# Nanobody side chains at a helical face of a truncated hemoglobin

The surface covered by this nanobody is a helical face of a bacterial group 1 truncated hemoglobin, where acidic and other polar side chains lie among small nonpolar ones. Every structure and binding outcome described here comes from computation, and none has been measured.

Target sequence: MSKLFEKIGGRDAVNAAVDVFYNRVLADTRIKHFFEGIDMAAQRRKQIMFLTYAFGGPNTYDGKGMREAHEALVAQGLSDEHFDAVVENLGATLQELGVADELIQEAAAIAESTRLDVLLK

Starting nanobody: EVQLVESGGGLVQPGGSLRLSCAASGFTFSRYIMYWVRQAPGKGLEWVSEIFLRPSHTKYPDSVKGRFTISRDNAKNTLYLQMNSLRPEDTAVYYCAKGPVFKPRNFEEYRGQGTLVTVSS

A model of the two together, with the target as the first chain:
Amino acid sequence: MSKLFEKIGGRDAVNAAVDVFYNRVLADTRIKHFFEGIDMAAQRRKQIMFLTYAFGGPNTYDGKGMREAHEALVAQGLSDEHFDAVVENLGATLQELGVADELIQEAAAIAESTRLDVLLK
Amino acid sequence: EVQLVESGGGLVQPGGSLRLSCAASGFTFSRYIMYWVRQAPGKGLEWVSEIFLRPSHTKYPDSVKGRFTISRDNAKNTLYLQMNSLRPEDTAVYYCAKGPVFKPRNFEEYRGQGTLVTVSS
């Protein structure tokens, strides 16, 4: 059981964060084209899963699935700079929601651990 | 408490090499972005290298790219900077610094005492 998940606010914190996070990434000209699409419900579910994992939630990390889900994006040019921007937006989202910097660092470090799988490295 | 102790500075001729080390303690070293920054006489702090939690993700400004290599040993809590093809303009006090994953280039929180590098013929 993750103490981070409890401290950050659990499922309610994920639900509060997902729409703020998605809106921020859609406003970020560095990365918005990777998040645009007509299936907004599917995209939102993907962001919920990512945020749940980054917050130390109960879901199981699937590295193979993470790599497979990003193959098309990497072919379109997804790179380290875009991943950096995503982590910045995660941090800004949590700051907007009043999460303490120490907890944001913990969540961001978990998100950072997915970099190699997301970028097929 | 956070401690960062730099070593390896000295006097070197143009074209020479030096290897700087930074011993870190008081925090979970592997969870933070680490930096080398420098302060030349009469100048402010200049970022010269950045290494992420995964040692293969590094960044350099154009002024040192190809000449400087940052590395880290997470098992030994040690940061390194290999400096090759040194130039007189590289003369500075060099500091290692830690920063949060979610605030890019935020290296003001903690840095060590520094180690002086003088490049002169």
């Amino acid at each position: 059981m993750s103490k981070l998940f409890e401290k950050i606010g659990g499922r309610d914190a994920v639900n509060a964060a997902v729409d703020v996070f998605y809106n921020r990434v859609l406003a970020d000209t560095r990365i918005k084209h990777f998040f645009e699409g007509i299936d907004m419900a599917a995209q939102r579910r993907k962001q919920i899963m990512f945020l749940t994992y980054a917050f130390g939630g109960p879901n199981t990390y699937d590295g193979k699935g993470m790599r497979e889900a990003h193959e098309a994006l990497v072919a379109q040019g997804l790179s380290d700079e875009h991943f950096d921007a995503v982590v910045e937006n995660l941090g800004a989202t949590l700051q907007e929601l009043g999460v303490a910097d120490e907890l944001i660092q913990e969540a961001a470090a978990i998100a950072e651990s997915t970099r190699l799988d997301v970028l097929l490295k | 408490e956070v401690q960062l102790v730099e070593s390896g500075g000295g006097l070197v001729q143009p074209g020479g090499s030096l290897r700087l080390s930074c011993a870190a303690s008081g925090f979970t070293f592997s969870r933070y972005i680490m930096y080398w920054v420098r302060q030349a006489p009469g100048k402010g702090l200049e970022w010269v290298s950045e290494i992420f939690l995964r040692p293969s993700h590094t960044k350099y400004p154009d002024s040192v790219k190809g000449r400087f290599t940052i590395s880290r040993d997470n098992a030994k809590n040690t940061l390194y900077l290999q400096m090759n093809s040194l130039r007189p303009e590289d003369t500075a006090v060099y500091y290692c610094a830690k920063g949060p994953v979610f605030k890019p280039r935020n290296f003001e929180e903690y840095r060590g005492q520094g180690t002086l590098v003088t490049v002169s013929s």

Residues are numbered sequentially along each chain, not by an antibody scheme. Each step makes one or more swaps in the binding loops (CDR1, CDR2 and CDR3) of the incumbent, the best design so far, and is judged against it.

## CDR3 beside target Gln105

Step 1. Is the V101P variant, changed in CDR3, predicted to bind the target less well than the starting design?

Result: Yes, less well. Binder Val101 rests against target Gln105 and Ala108, and its backbone forms a hydrogen bond with that glutamine. The proline variant cannot be placed reliably, so its contacts are unknown. Proline restricts the backbone and lacks an amide hydrogen, either of which could disturb this arrangement. Valine stays.

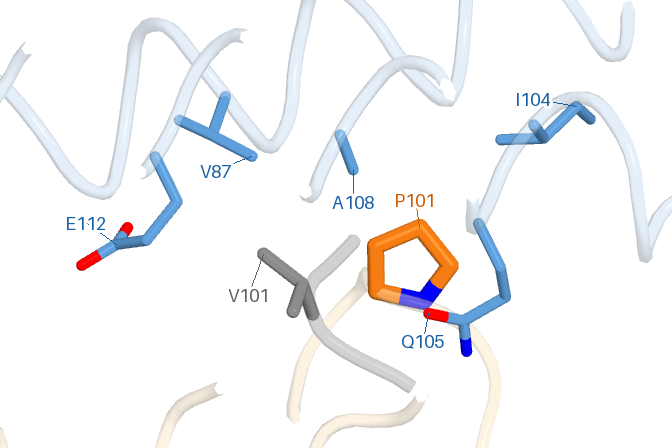
V101P is shown near target Val87, Gln105 and Ala108, with the old side chain gray, the new one orange and target residues blue. The close-ups each come from a single predicted structure, whose polar contacts are dashed; some don't hold up in repeat predictions, and the text doesn't count them.

Step 2. What's the verdict on V101H, at the same position?

Result: Unfavourable, with much weaker predicted binding. No dependable pose emerges to show what replaces valine's contacts with target Gln105 and Ala108. Histidine's larger, polar ring is plausibly a poor match for the space valine occupies. The starting design remains the incumbent.

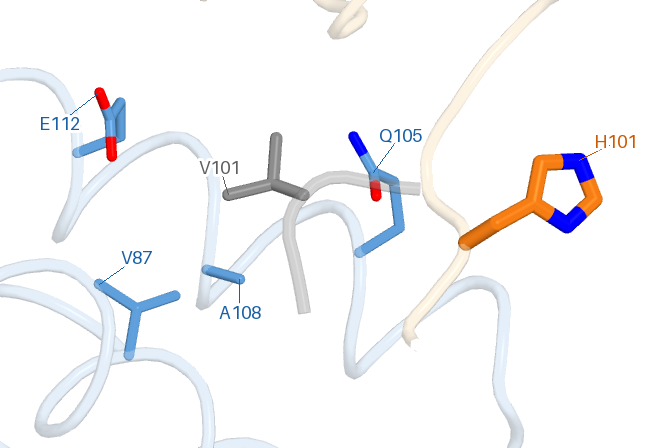
V101H is laid onto the earlier design's pose, beside target Val87, Gln105, Ala108 and Glu112.

Step 3. P100L with E108D, both in CDR3: keep or toss?

Result: Keep; predicted binding improves. Binder Pro100 only grazes target Gln105, whereas Leu100 packs against it. Binder position 108 makes no steady contact before or after. Elsewhere, binder Arg31 gains packing and a salt bridge with target Glu106, and binder Arg54 reaches target Glu112. Binder Phe102 leaves target Asp101 and Gln105, and binder Lys103 loses its salt bridge to that aspartate.

Leucine's longer reach is a plausible cause, but neither swap is tested alone. Both pass into the new incumbent.

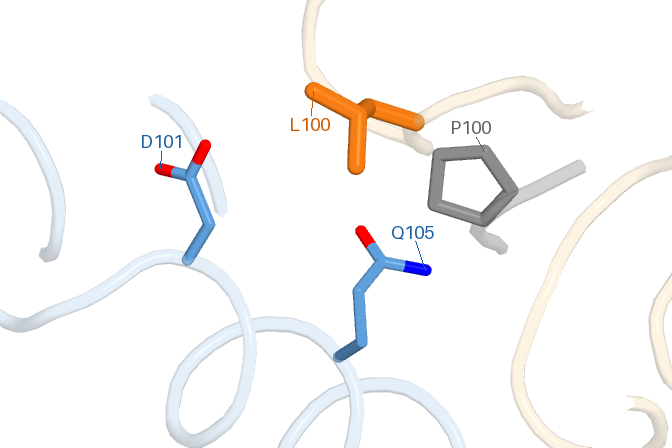
P100L is shown beside target Asp101 and Gln105.

Step 4. Does pairing G99A with L100W in CDR3 gain or lose affinity relative to the incumbent?

Result: It loses predicted affinity. Binder Gly99 brushes target Gln105, while Ala99 has no lasting contact. Trp100 extends leucine's footprint from target Gln105 to Asp101 and Glu102, and binder Phe102 also gains packing. However, binder Arg31 and Arg54 lose their respective contacts with target Glu106 and Glu112. Broader contact in one loop may come at the expense of others. Neither swap is kept.

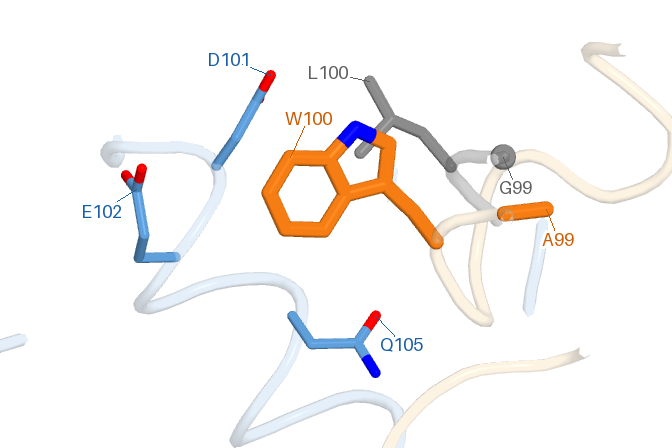
L100W and G99A are shown with target Asp101, Glu102 and Gln105.

## CDR1 and CDR2 along the target helix

Step 5. Is the variant with Y32S in CDR1 and R54I in CDR2 expected to bind less well than the incumbent?

Result: Yes, far less well. In the incumbent, binder Tyr32 lies against target Gln105, and binder Arg54 against target Glu112 and Leu116. The variant has no trustworthy pose. Removing an aromatic ring could hurt, as could removing a positive charge near a glutamate, but the effects cannot be separated. Both swaps are dropped.

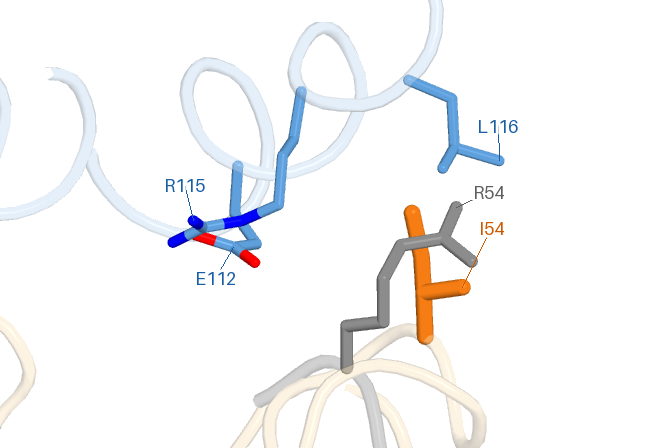
R54I is shown with target Glu112, Arg115 and Leu116.

## The middle of CDR3

Step 6. What's the verdict on V101A?

Result: Unfavourable, with weaker modelled binding. The incumbent's Val101 touches target Val87, Gln105 and Ala108. Alanine preserves the backbone hydrogen bond to the glutamine but gives up that packing. Binder Phe102 gains contacts, while binder Arg31, Arg54 and His57 each lose some. A lone methyl group seems too small to fill the site, and valine stays.

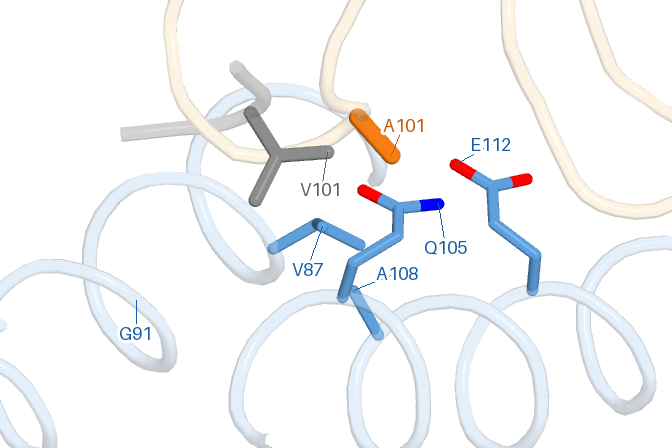
V101A is shown among target Val87, Gly91, Gln105 and Ala108.

Step 7. F102W: keep or toss, as far as binding goes?

Result: Toss; computed binding worsens. Binder Phe102 lies over target Gly91, Ala92, Gln95 and Ile104, where the small glycine and alanine leave room for a ring. Tryptophan retains all of these contacts and also reaches target Asp101. The contacts do not explain the loss, though the larger ring may fit less comfortably.

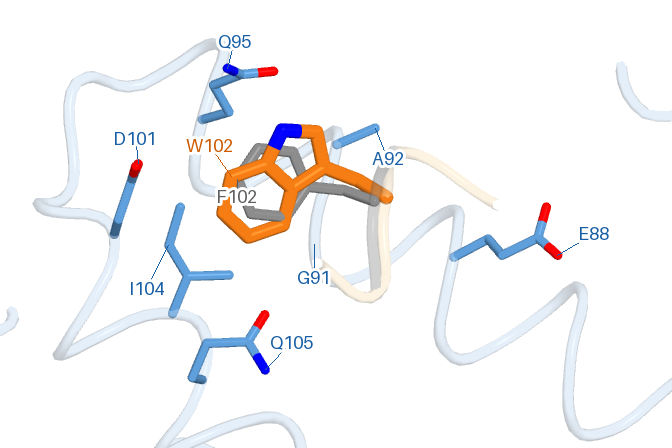
F102W is shown with target Gly91, Ala92, Gln95, Asp101 and Ile104.

## CDR2 and the start of CDR3

Step 8. Does R54I together with G99P gain or lose affinity for the target?

Result: It loses a great deal of predicted affinity. Beforehand, binder Arg54 meets target Glu112 and Leu116, and binder Gly99 skims target Gln105. Afterwards, the pose is too uncertain to read. R54I also features in step 5, which casts suspicion on it, but replacing flexible glycine with proline could itself distort CDR3. The incumbent stands.

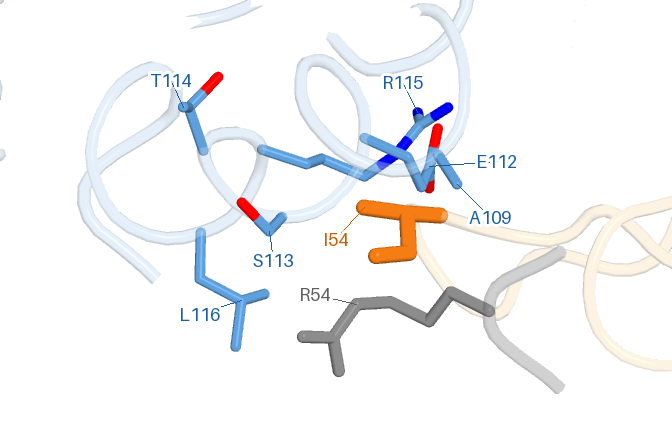
R54I is laid onto the earlier design's pose, near target Glu112, Arg115 and Leu116.

## The acidic patch around target Asp101 and Glu106

Step 9. Is the R31L variant, changed in CDR1, predicted to bind less well than the incumbent?

Result: No, it is predicted to bind better. Like arginine, binder Leu31 makes a backbone hydrogen bond to target Gln105 and rests on target Glu106, although the salt bridge is gone. Binder Thr28 gains a hydrogen bond to target Glu102, binder Leu100 reaches target Asp101, and binder Leu53 leaves target Glu112. The salt bridge appears dispensable, and the gain may come from the neighbouring contacts. R31L is carried forward.

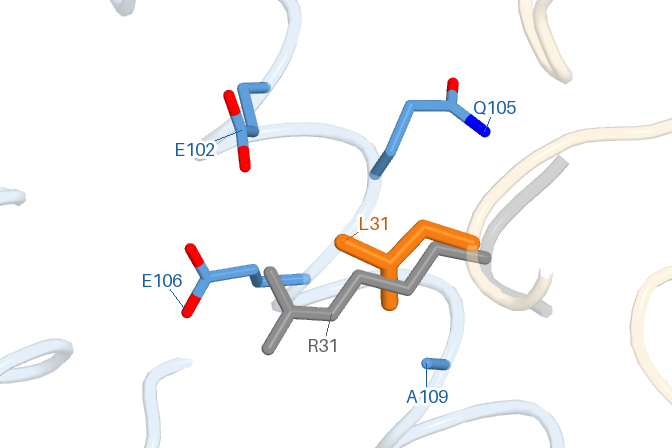
R31L is shown with target Glu102, Gln105, Glu106 and Ala109.

Step 10. What's the verdict on F102Y in CDR3?

Result: Favourable: predicted binding improves. Tyrosine keeps phenylalanine's contacts with target Gly91, Ala92, Gln95 and Ile104, and adds both packing and a hydrogen bond with target Asp101. Its hydroxyl is a natural partner for a carboxylate. Tryptophan touches the same aspartate without a hydrogen bond and fares worse, so the bond probably matters more than the added touch. F102Y joins the incumbent.

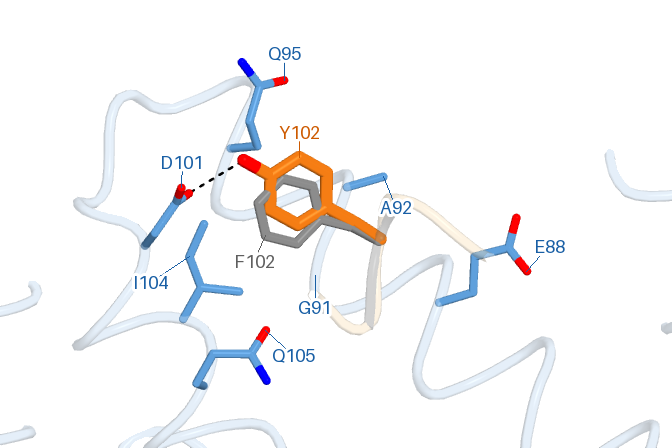
F102Y is shown with target Gly91, Ala92, Gln95, Asp101 and Ile104.

## Around target Asp84, Val87 and Glu88

Step 11. Y32H in CDR1 with F52R in CDR2: keep or toss?

Result: Toss; modelled binding worsens sharply. Binder His32 touches target Gln105 as tyrosine does. Binder Arg52 keeps phenylalanine's contact with target Asp84 and adds a salt bridge, but also brings its positive charge close to target Arg115. Binder Leu53 loses target Ala108, and binder Leu100 loses target Asp101 and Gln105. Repulsion and lost packing may outweigh the new bridge, although neither swap can be blamed alone.

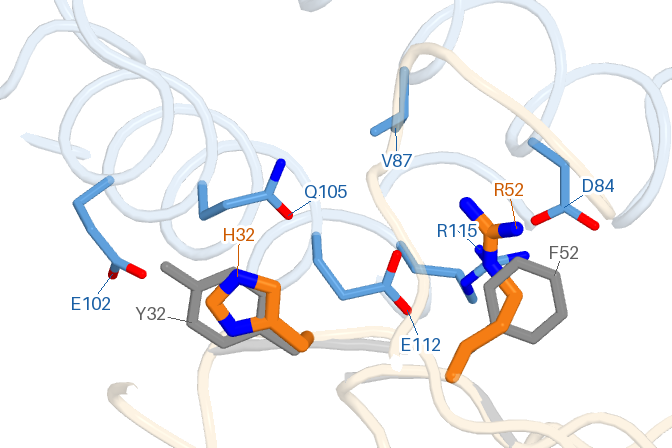
F52R and Y32H are shown with target Asp84, Gln105 and Arg115.

Step 12. Does V101L in CDR3 gain or lose affinity compared with the incumbent?

Result: It loses heavily in predicted affinity. Leucine keeps the backbone hydrogen bond and the contacts with target Gln105 and Ala108, but trades target Val87 for Ala109 and Glu112. Binder Tyr102 gains packing, while binder Leu31, Phe52 and Leu53 lose theirs with target Glu106, Asp84 and Ala108, respectively. The longer side chain may push the other loops out of place, so being nonpolar seems insufficient here. Valine stays.

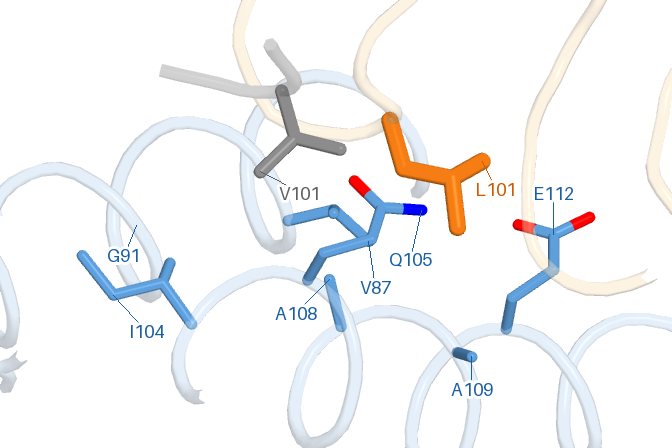
V101L is shown among target Val87, Gln105, Ala108, Ala109 and Glu112.

Step 13. Is the P104L variant, further along CDR3, expected to bind less well than the incumbent?

Result: Yes, much less well. Proline and leucine both sit against target Glu88, so the contacts offer no explanation. Proline's rigid ring may help hold the loop in shape, and it is retained.

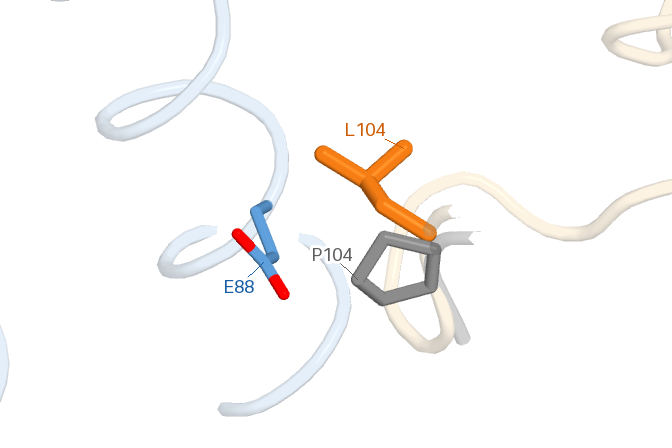
P104L is shown next to target Glu88.

## CDR1 beside target Gln105 and Glu106

Step 14. What's the verdict on L31S?

Result: Unfavourable, with weaker computed binding. Binder Ser31 keeps the backbone hydrogen bond to target Gln105, but its packing moves from target Glu106 to that glutamine. Binder Leu53 regains contact with target Glu112. Serine may offer too little surface to stand in for leucine, which stays.

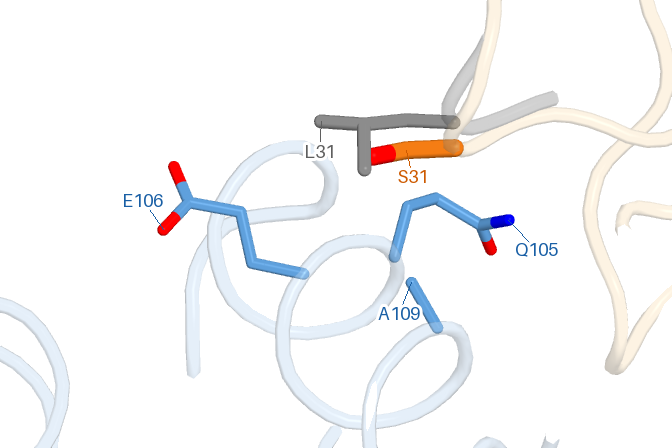
L31S is shown with target Gln105, Glu106 and Ala109.

Step 15. L31N: keep or toss, as far as binding goes?

Result: Either; predicted binding is about the same. Asparagine also keeps the backbone bond and shifts its packing from target Glu106 to Gln105, with binder Leu53 again meeting target Glu112. Contacts therefore cannot explain why it fares differently from serine. Being closer to leucine in size may help, and a nonpolar side chain is apparently not required. The incumbent retains Leu31.

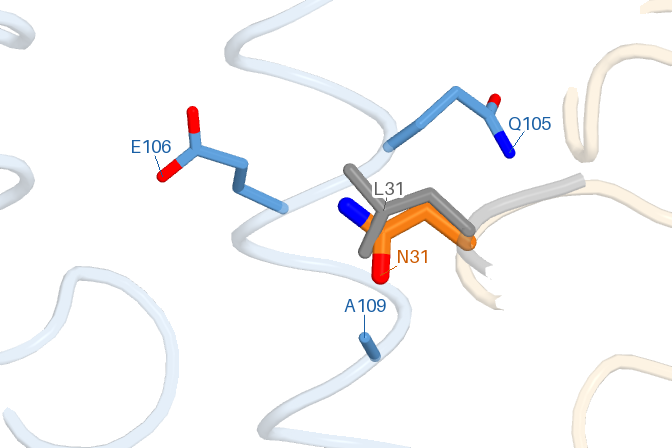
L31N is shown with target Gln105, Glu106 and Ala109.

## Around target Ala108 and Glu112

Step 16. Does R54K in CDR2 with V101L in CDR3 gain or lose affinity?

Result: It loses predicted affinity by a wide margin. Binder Lys54 still touches target Leu116, but lacks the packing and salt bridge that the incumbent's Arg54 makes with target Glu112. Binder Leu101 keeps its backbone bond while shifting its packing from target Val87 and Gln105 toward Ala109 and Glu112. Binder His57 lets go of target Asp84, and binder Leu53 of target Ala108. V101L is already very costly alone, so the effect of lysine is unresolved. Both swaps are dropped.

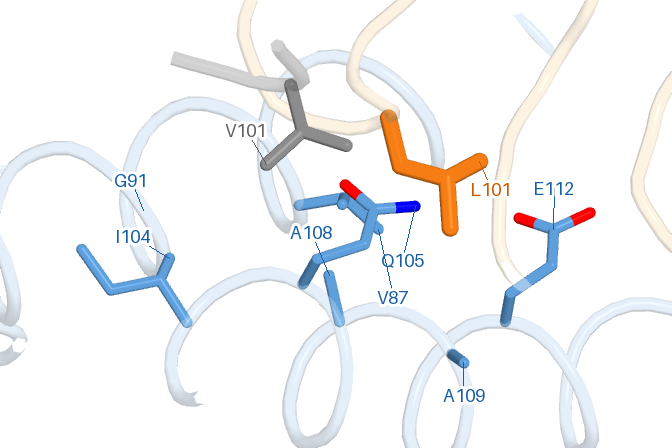
V101L is shown with target Val87, Gln105, Ala108, Ala109 and Glu112.

Step 17. Is the V101S variant predicted to bind less well than the incumbent?

Result: Yes, far less well. Binder Ser101 keeps the backbone hydrogen bond to target Gln105 and adds another bond to it, but loses valine's packing with target Val87, Gln105 and Ala108. Binder Leu53 and Leu100 also lose target Ala108 and Asp101, respectively. A polar bond seems a poor substitute for a snug nonpolar fit, and valine stays.

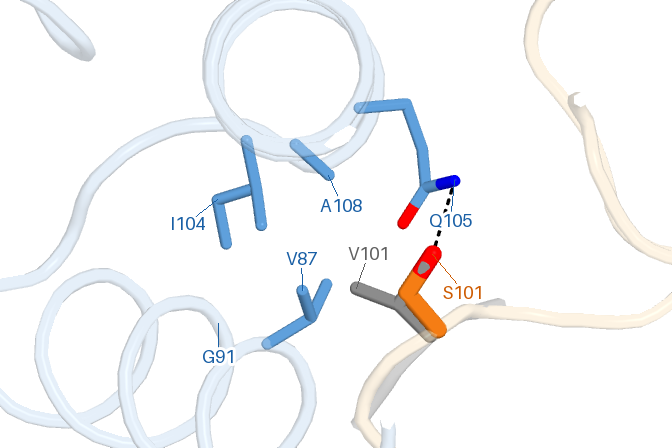
V101S is shown among target Val87, Ile104, Gln105 and Ala108.

## The interface as a whole

The best design overall is the incumbent from step 10, carrying R31L, P100L, F102Y and E108D. It is predicted to bind far better than the start, and its interface is modelled with confidence.

Final nanobody: EVQLVESGGGLVQPGGSLRLSCAASGFTFSLYIMYWVRQAPGKGLEWVSEIFLRPSHTKYPDSVKGRFTISRDNAKNTLYLQMNSLRPEDTAVYYCAKGLVYKPRNFDEYRGQGTLVTVSS

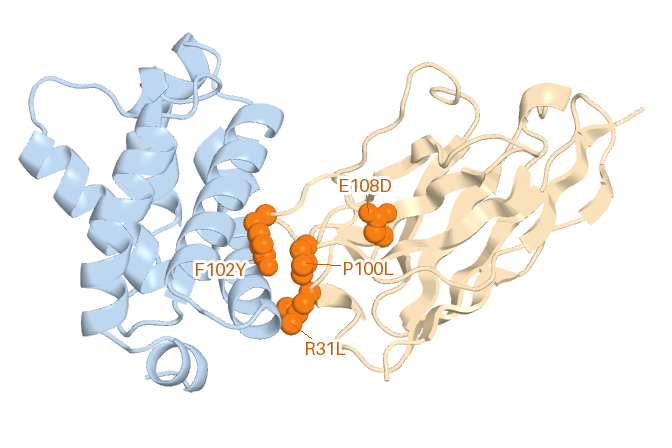
The final complex is shown with the target pale blue, the binder pale orange and the side chains that differ from the start as orange spheres.

The predictions favour a binder that surrounds target Gln105, with backbone hydrogen bonds from binder positions 31 and 101 and packing from binder Tyr32, Leu100 and Val101. In CDR3, they favour compact, branched valine at 101, a tyrosine at 102 that can hydrogen bond to target Asp101, and proline over leucine at 104. Binder Leu100 is supported only jointly with Asp108. At binder position 31, a mid-sized leucine or asparagine does best.

In CDR2, the favoured design sets Phe52, His57 and Lys59 against target Asp84, Leu53 against target Ala108 and Ala109, and Arg54 against target Glu112 and Leu116. None of these binder residues is tested alone.

The predictions argue against shrinking, enlarging, stiffening or adding polarity to binder position 101, and against tryptophan at 102. They also suggest caution with a new positive charge near target Arg115, and with any added contact that costs packing in the neighbouring loops.